User: Which surface does this minibinder cover on its target, the Oscillospiraceae UPF0102 protein SAMN02910406_01654?

Target: MQKKQNSRDIGEDYVCGYLRENGYEILERNFTVRGGEIDIIASQGNKIAFVEVKTRKVGALTTGESAITYTKKQRLIKTARVYLSKKNIKAFCRFDVAVVHHDGGKVVFFKYYRSAFDASSK

Starting binder: EIKPFVNDEESKDIEFNLMMAEVYSELRINMFKLYGKEKALKMLKELSKMSDEEVIKELKKVAKKIKKQ

Predicted starting complex, target first:
Amino acid sequence: MQKKQNSRDIGEDYVCGYLRENGYEILERNFTVRGGEIDIIASQGNKIAFVEVKTRKVGALTTGESAITYTKKQRLIKTARVYLSKKNIKAFCRFDVAVVHHDGGKVVFFKYYRSAFDASSK
Amino acid sequence: EIKPFVNDEESKDIEFNLMMAEVYSELRINMFKLYGKEKALKMLKELSKMSDEEVIKELKKVAKKIKKQ
Repeated sequence: MQKKQNSRDIGEDYVCGYLRENGYEILERNFTVRGGEIDIIASQGNKIAFVEVKTRKVGALTTGESAITYTKKQRLIKTARVYLSKKNIKAFCRFDVAVVHHDGGKVVFFKYYRSAFDASSK
Repeated sequence: EIKPFVNDEESKDIEFNLMMAEVYSELRINMFKLYGKEKALKMLKELSKMSDEEVIKELKKVAKKIKKQ
């Protein structure tokens, strides 16, 4: 093995594979602006999915609060609007969440959540 | 402006879906404590096939068991 994947890469690579298997094209990974980041941006026809990948290593301690998820939602929406504006894209868009738990470099749990498509950008 | 599009699968708000990611993380941690790694991962996989409401109920159940111990 000439290189070692970190936890983030394991989760994102798995989700990209899942999306491609479901007919999506990966447009961008780790799109970053001030105040926000989107892990994966993918398209299928005139639809765009903005995907948040929640990756956890088995054995790691983690806790979350509702305020954290609310803040993350607002950052995702803001970042998606920047992306659509910069690319001058008009499409139906959706905000998805992928849950990935991995152990020893292998994915041992996967759940993909689809949200409703939103028409975005002004 | 943003207009929702509902597909064939049940539509869910992103805030709820982000919360469910934390629910599964908490379930994994708590079930590891109660049942050990191998059994907890198997139980988690089976729970992912159930409704989100049932998954949330299971989190509450295992959390109570942890507090009693």

Reply: It lies across several strands and an adjoining loop, where aromatic and aliphatic side chains sit among charged ones. All structures and binding effects here are computed and would need experiments to confirm them. Each mutant is built on and compared with the template, the best binder so far.

User: Binder Ile2 touches target Ala119, and Ile29 meets target Leu61 and Thr62. Give a verdict on Ile2Leu+Ile29Met: tighter, looser or the same?

Reply: Predicted to be far looser. No reliable pose emerges, so contacts cannot explain why such mild swaps cost so much.

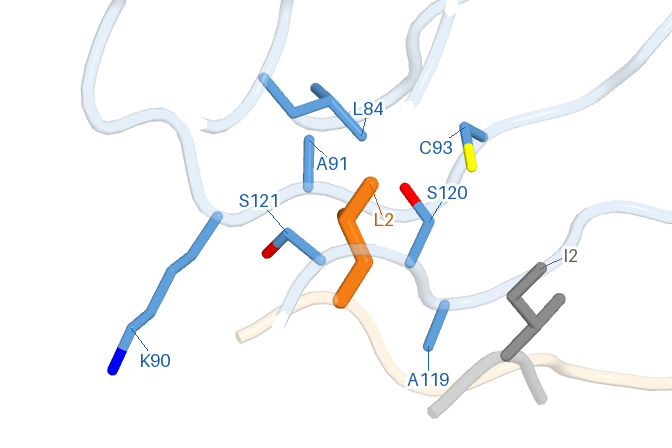
Ile2Leu overlaid on the template pose near target Leu84 and Ala119, with the old side chain gray, the new orange and target residues blue. Throughout, dashed lines are the polar contacts of just the one model drawn; the text follows the consensus of the predictions, so the two can differ.

User: Binder Lys3 has no steady partner, while Tyr24 rests against target Phe109, Lys111 and Tyr113. Tag Lys3Ile+Tyr24Phe: better, worse or tie?

Reply: Worse, as modelled. The pose shifts, Phe24 keeps those neighbours, and Ile3 reaches target Arg81. The lost hydroxyl may matter, but neither swap is isolated.

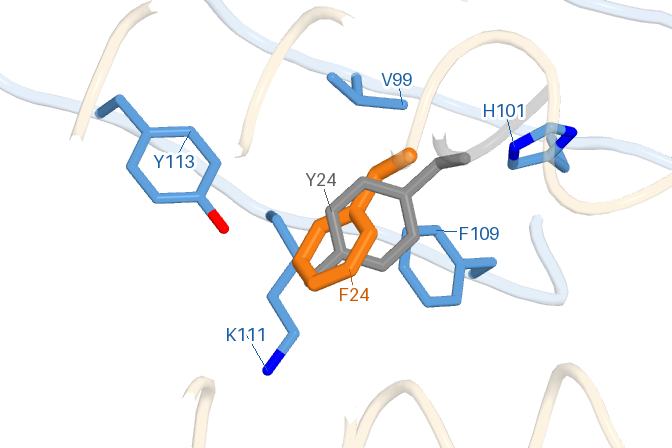
Tyr24Phe beside target Phe109, Lys111 and Tyr113.

User: Binder Glu1 has no lasting contact, and Ser11 grazes target Ser115. Glu1Asp+Ser11Asn would impair recognition: true?

Reply: True, recognition is predicted to suffer. Neither new residue holds a contact, leaving the cause unclear.

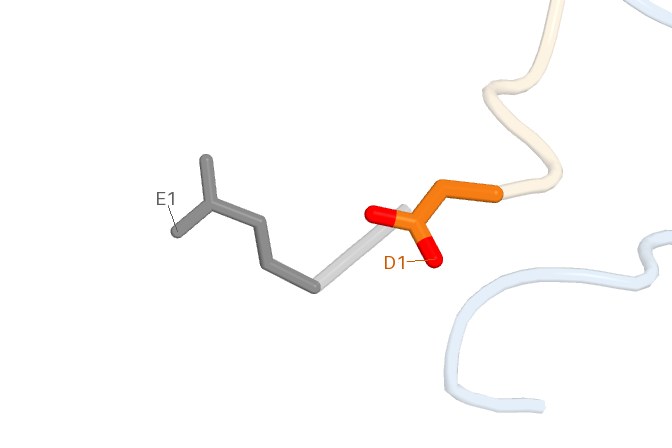
Glu1Asp, with the template overlaid on the new pose and no target residue nearby.

User: Binder Glu15 lacks a steady partner, Tyr24 lies against target Phe109 and Tyr113, and Lys37 pairs with target Asp103. How does Glu15Thr+Tyr24Gln+Lys37Asn affect the bound state?

Reply: It is greatly destabilised in the prediction, with no dependable pose. Losing both an aromatic ring and a salt bridge is a plausible cause.

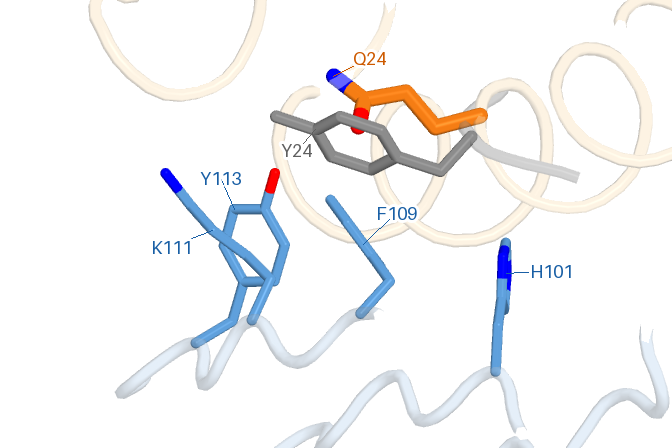
Tyr24Gln overlaid on the template pose near target Phe109 and Tyr113.

User: Of binder Lys3, Glu15 and Lys37, only the last has a steady partner, target Asp103. Your verdict on Lys3Phe+Glu15Met+Lys37Val?

Reply: Far looser binding is expected, and the placement is uncertain. The salt bridge is again a suspect, though other swaps accompany its loss.

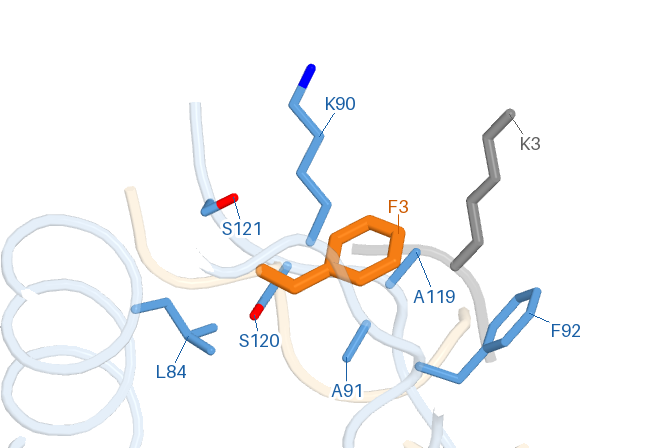
Lys3Phe overlaid on the template pose near target Leu84 and Phe92.

User: Binder Arg28 touches target Val58 and hydrogen-bonds to target His101, while Asp52 bonds to target Tyr113. Is Arg28Phe+Asp52His better, worse or tied?

Reply: Much worse by prediction, without a trustworthy pose. The new rings may fit these polar sites poorly.

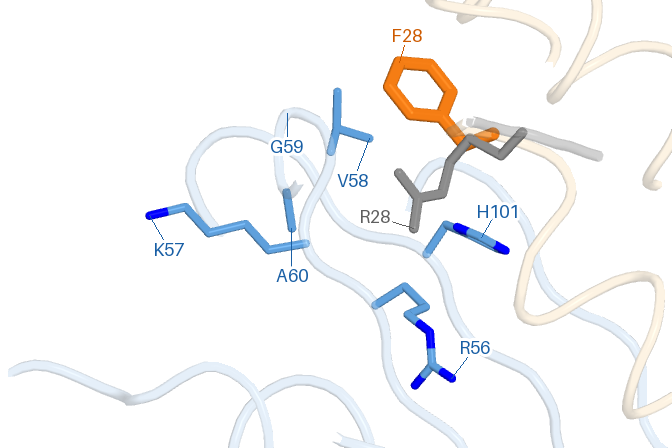
Arg28Phe near target Arg56, Val58 and His101.

User: Binder Pro4 brushes target Asp118, and Asn17 leans on target Tyr113. Is it true that Pro4Arg+Asn17Ile would impair recognition?

Reply: True, severely, in the model. No clear pose remains. Losing proline's rigidity or asparagine's polar amide could be responsible.

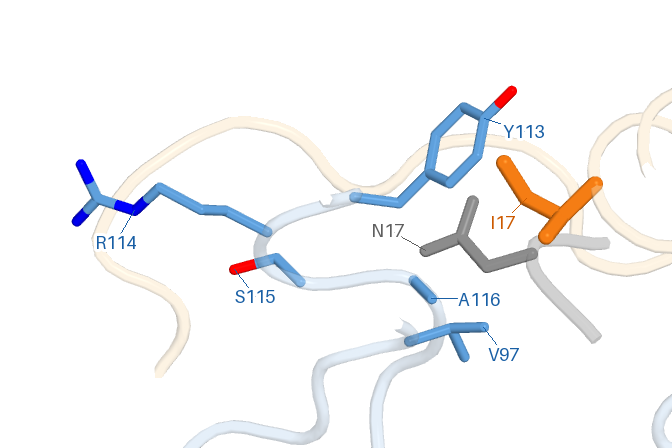
Asn17Ile near target Val97, Tyr113 and Arg114.

User: Binder Lys3 holds no contact, and Met20 lies against target Tyr113. What does Lys3Ser+Met20Ile do to the bound state?

Reply: The computed complex is strongly destabilised and has no settled arrangement. Perhaps branched isoleucine cannot follow the tyrosine ring as flexible methionine does.

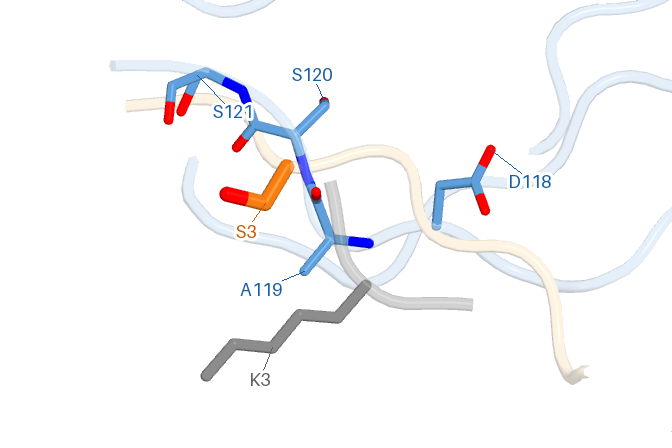
Lys3Ser overlaid on the template pose near target Asp118 and Ala119.

User: Binder Asn17 touches target Tyr113, Glu22 skims target Lys54, and Ile29 meets target Leu61 and Thr62. Is Asn17Gln+Glu22Asp+Ile29Val tighter, looser or the same?

Reply: Looser, by prediction. In a shifted pose, Gln17 adds target Val97 and Asp22 pairs with target Arg56, but Val29 hardly reaches the loop. That loss may outweigh the gains.

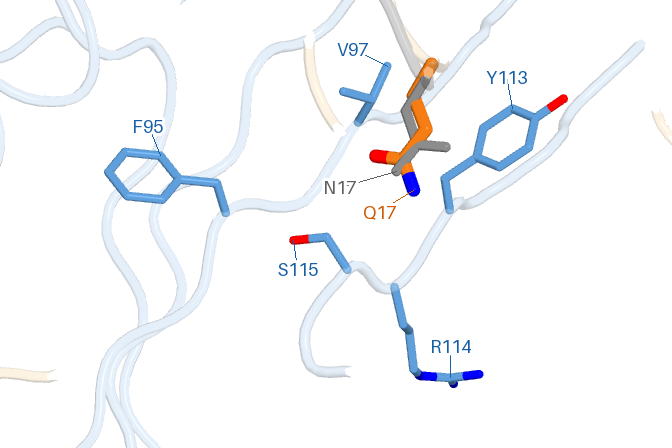
Asn17Gln near target Val97 and Tyr113.

User: Binder Lys3 has no regular partner, and Leu44 sits against target Phe109. How would you tag Lys3Asn+Leu44Phe?

Reply: Better in the prediction, so this becomes the template. Asn3 makes no steady contact, while Phe44 spans target His101 and Phe109. The broader ring probably covers these strands more fully, though the swaps come together.

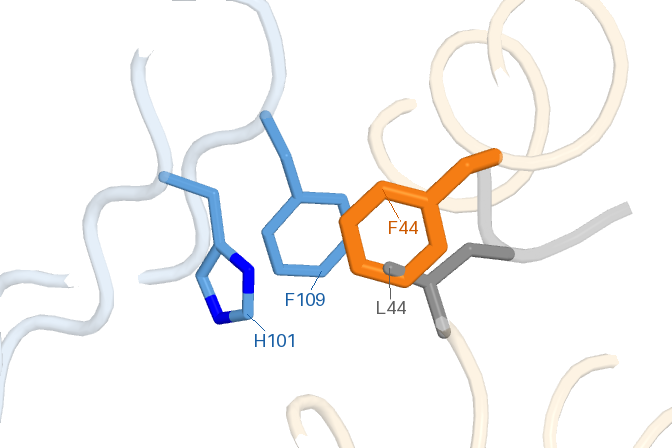
Leu44Phe beside target His101 and Phe109.

User: Binder Glu15 lacks a partner, Ser25 grazes target Arg56, Thr63 and His101, and Arg28 hydrogen-bonds to target His101 and the Val58 backbone. Glu15Leu+Ser25Ala+Arg28Glu would impair recognition: true?

Reply: Not true; predicted recognition improves, and all three join the template. The pose shifts. Leu15 meets target Thr69, Tyr70 and Lys73, Ala25 nestles against target Arg56 and Thr63, and Glu28 forms a salt bridge with that arginine. Added nonpolar packing and complementary charge may both help.

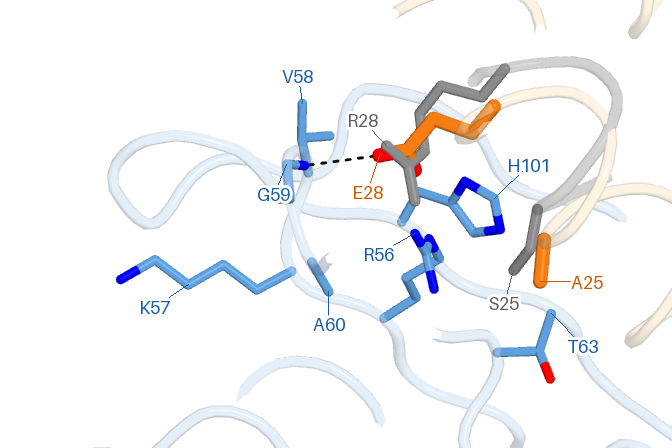
Arg28Glu and Ser25Ala near target Arg56, Val58 and Thr63.

User: Binder Ile29 now contacts target Arg56, Leu61, Thr62 and Thr63, and Ser48 touches target Phe109. How would you characterise Ile29Trp+Ser48Tyr?

Reply: The modelled bound state is greatly destabilised. In a different pose, Trp29 meets target Arg56 and His101, and Tyr48 meets target Lys111. One or both rings may be too bulky for the earlier fit.

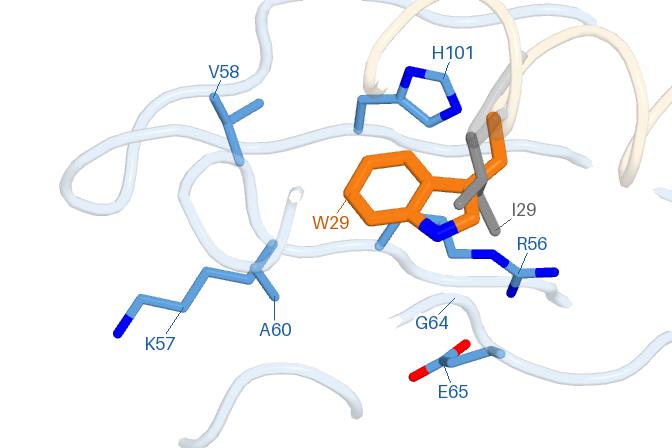
Ile29Trp near target Arg56 and His101, with the template overlaid on the new pose.

User: Binder Asn3 brushes target Ile77 and Arg81, and Ile29 lies along target Leu61 through Thr63. Your verdict on Asn3Lys+Ile29Lys?

Reply: About the same predicted binding, so the template stays. Lys3 has no steady contact, and Lys29 retains only target Thr63. Tolerance of the reversal at position 3 hints that Phe44 drives the earlier gain.

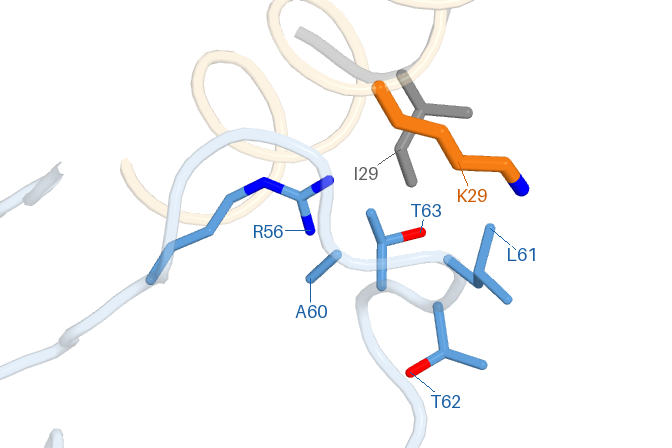
Ile29Lys near target Leu61 and Thr63.

User: Binder Asn7 has no lasting contact, Phe32 covers target Val58 and Gly59, and Leu47 skims target Phe109 and Lys111. Tag Asn7Leu+Phe32Tyr+Leu47Ala.

Reply: Worse, as computed. Tyr32 keeps its partners, Ala47 has none, and Leu7 reaches target Ile77, Arg81 and Phe95. Binder Phe5 and Val6 lose contacts there, so leucine may be displacing its own neighbours.

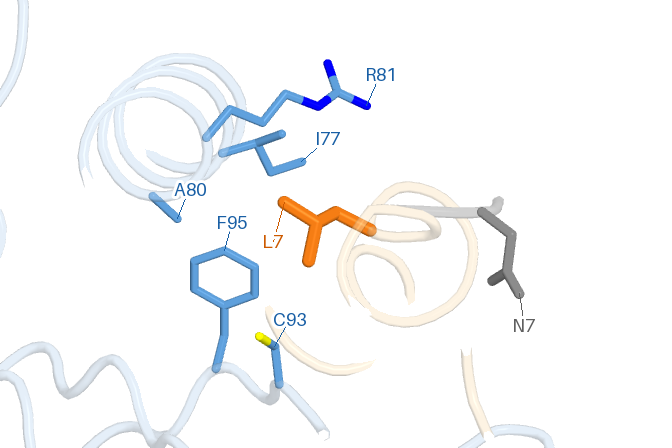
Asn7Leu near target Ile77, Arg81 and Phe95, with the template overlaid on the new pose.

User: Binder Phe5 touches target Leu84, Cys93 and Phe95, Phe44 spans target His101 and Phe109, and Leu47 grazes target Phe109 and Lys111. Would Phe5His+Phe44Glu+Leu47Phe impair recognition?

Reply: Yes, a large loss is predicted, with no credible pose. Making two aromatic contacts more polar likely removes useful hydrophobic packing.

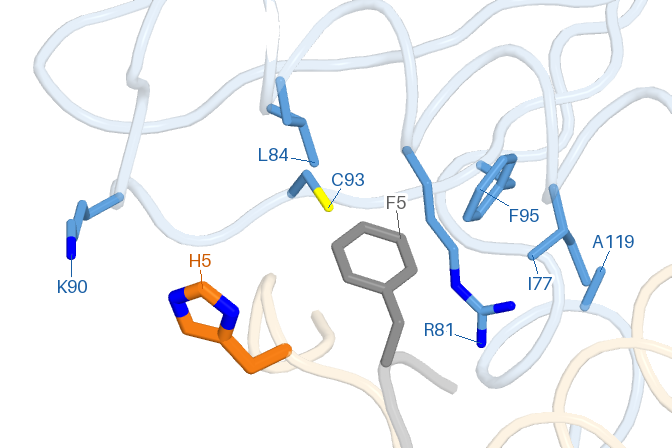
Phe5His near target Leu84, Cys93 and Phe95.

User: Binder Asn7 lacks a partner, Asp13 hydrogen-bonds to target Ser115 and Ala116, and Leu41 touches target Val58. What is the impact of Asn7Glu+Asp13Phe+Leu41Lys?

Reply: The bound state is expected to be much less stable. Glu7 stays unengaged, Phe13 rests on the same two residues, and Lys41 pairs with target Asp103. Packing lost at binder positions 5, 6 and 41 may outweigh that new salt bridge.

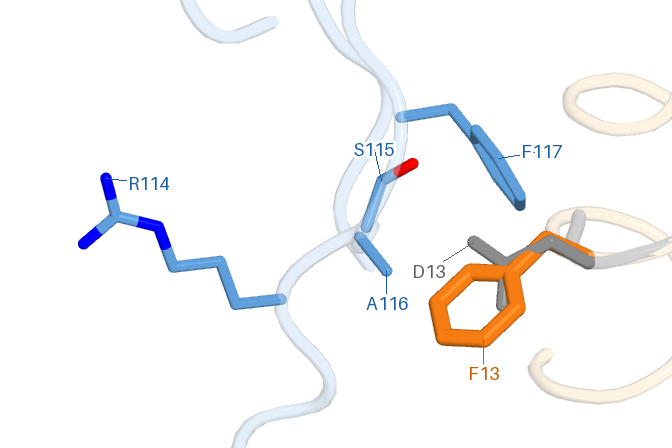
Asp13Phe near target Ser115, Ala116 and Phe117.

User: Besides those hydrogen bonds, binder Asp13 touches target Phe117, while Ser48 meets target Phe109. Is Asp13Lys+Ser48Ala tighter, looser or the same?

Reply: Tighter in the model, making this the template. Lys13 touches target Ser115, Ala48 keeps target Phe109, and binder Asn17 gains a hydrogen bond to the backbone of target Arg114. Alanine may suit the aromatic surface better, but other contacts disappear and the explanation is uncertain.

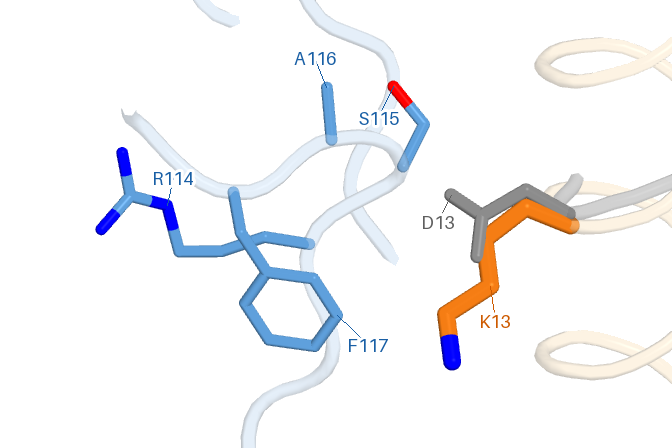
Asp13Lys near target Arg114, Ser115 and Phe117.

User: Binder Asn7 holds no contact, and Ile29 touches target Arg56 and Leu61 through Thr63. Is Asn7Ser+Ile29Glu better, worse or tied?

Reply: A predicted tie, and the template stands. Ser7 finds no steady partner, while Glu29 keeps target Leu61 and hydrogen-bonds to target Thr62. Polar bonds may compensate for reduced packing.

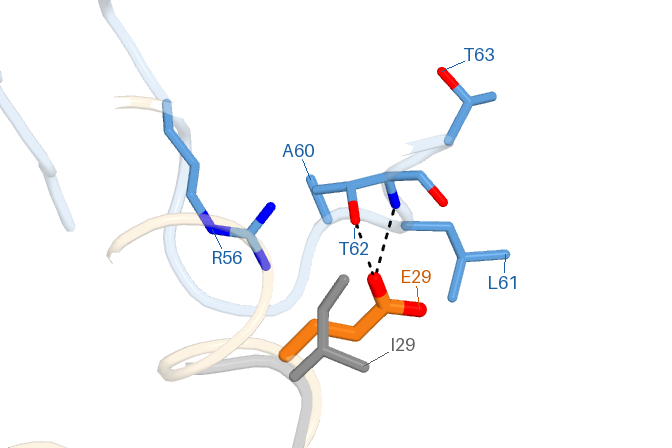
Ile29Glu near target Leu61 and Thr62.

User: Binder Ser11 hydrogen-bonds to target Lys73, Ile14 touches target Lys73, Phe95 and Ser115, and Ile29 lies on the same loop. Ser11Glu+Ile14Leu+Ile29Glu would impair recognition: true?

Reply: Not true; computed recognition stays about level, and the template is kept. Glu11 pairs with target Lys73, Leu14 trades target Ser115 for Ile77, and Glu29 again bonds to target Thr62. Hydrogen bonds lost by binder Asn17 and Tyr24 may offset those gains.

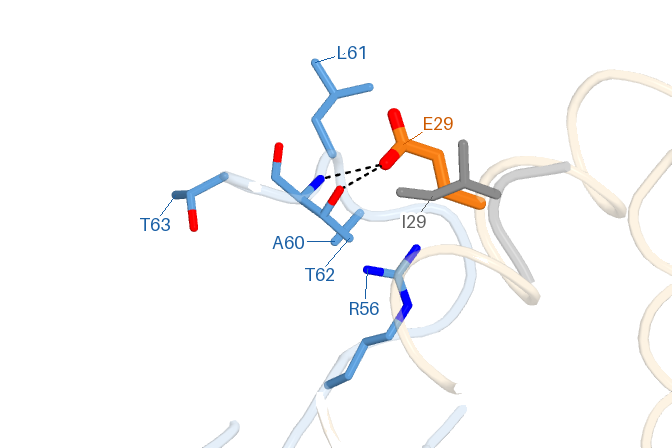
Ile29Glu beside target Leu61, Thr62 and Thr63.

User: Which design comes out best overall?

Reply: The one carrying Lys3Asn+Asp13Lys+Glu15Leu+Ser25Ala+Arg28Glu+Leu44Phe+Ser48Ala. It is predicted to bind far better than the start, with a confidently modelled interface.

Final binder: EINPFVNDEESKKILFNLMMAEVYAELEINMFKLYGKEKALKMFKELAKMSDEEVIKELKKVAKKIKKQ

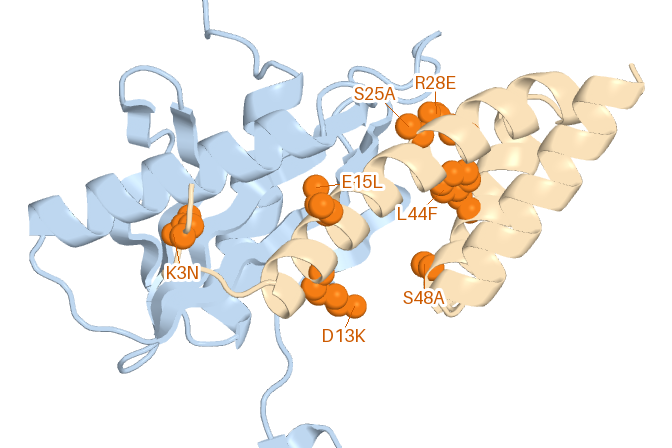
The final complex, with the target pale blue, the binder pale orange and side chains that differ from the start as orange spheres.

User: What does this target want from a binder?

Reply: The predictions favor aromatic side chains at binder positions 24 and 44, over the strands bearing target His101, Phe109 and Tyr113. Binder Asn17, Met20 and Asp52 also gather around that tyrosine. Hydrophobic residues suit positions 5 and 6 near target Ile77 and Phe95, position 15 beside target Tyr70, and positions 32 and 41 around target Val58. Small alanines fit at 25 and 48. The favored charges are an acid at 28 facing target Arg56 and a lysine at 37 facing target Asp103, while position 29 accommodates isoleucine, lysine or glutamate.

Because every mutant combines swaps, these preferences are inferences. The predictions argue against large rings at 29 and 48, polar replacements for the aromatics at 5, 24 and 44, removing Lys37, and adding contacts at the expense of existing hydrophobic packing.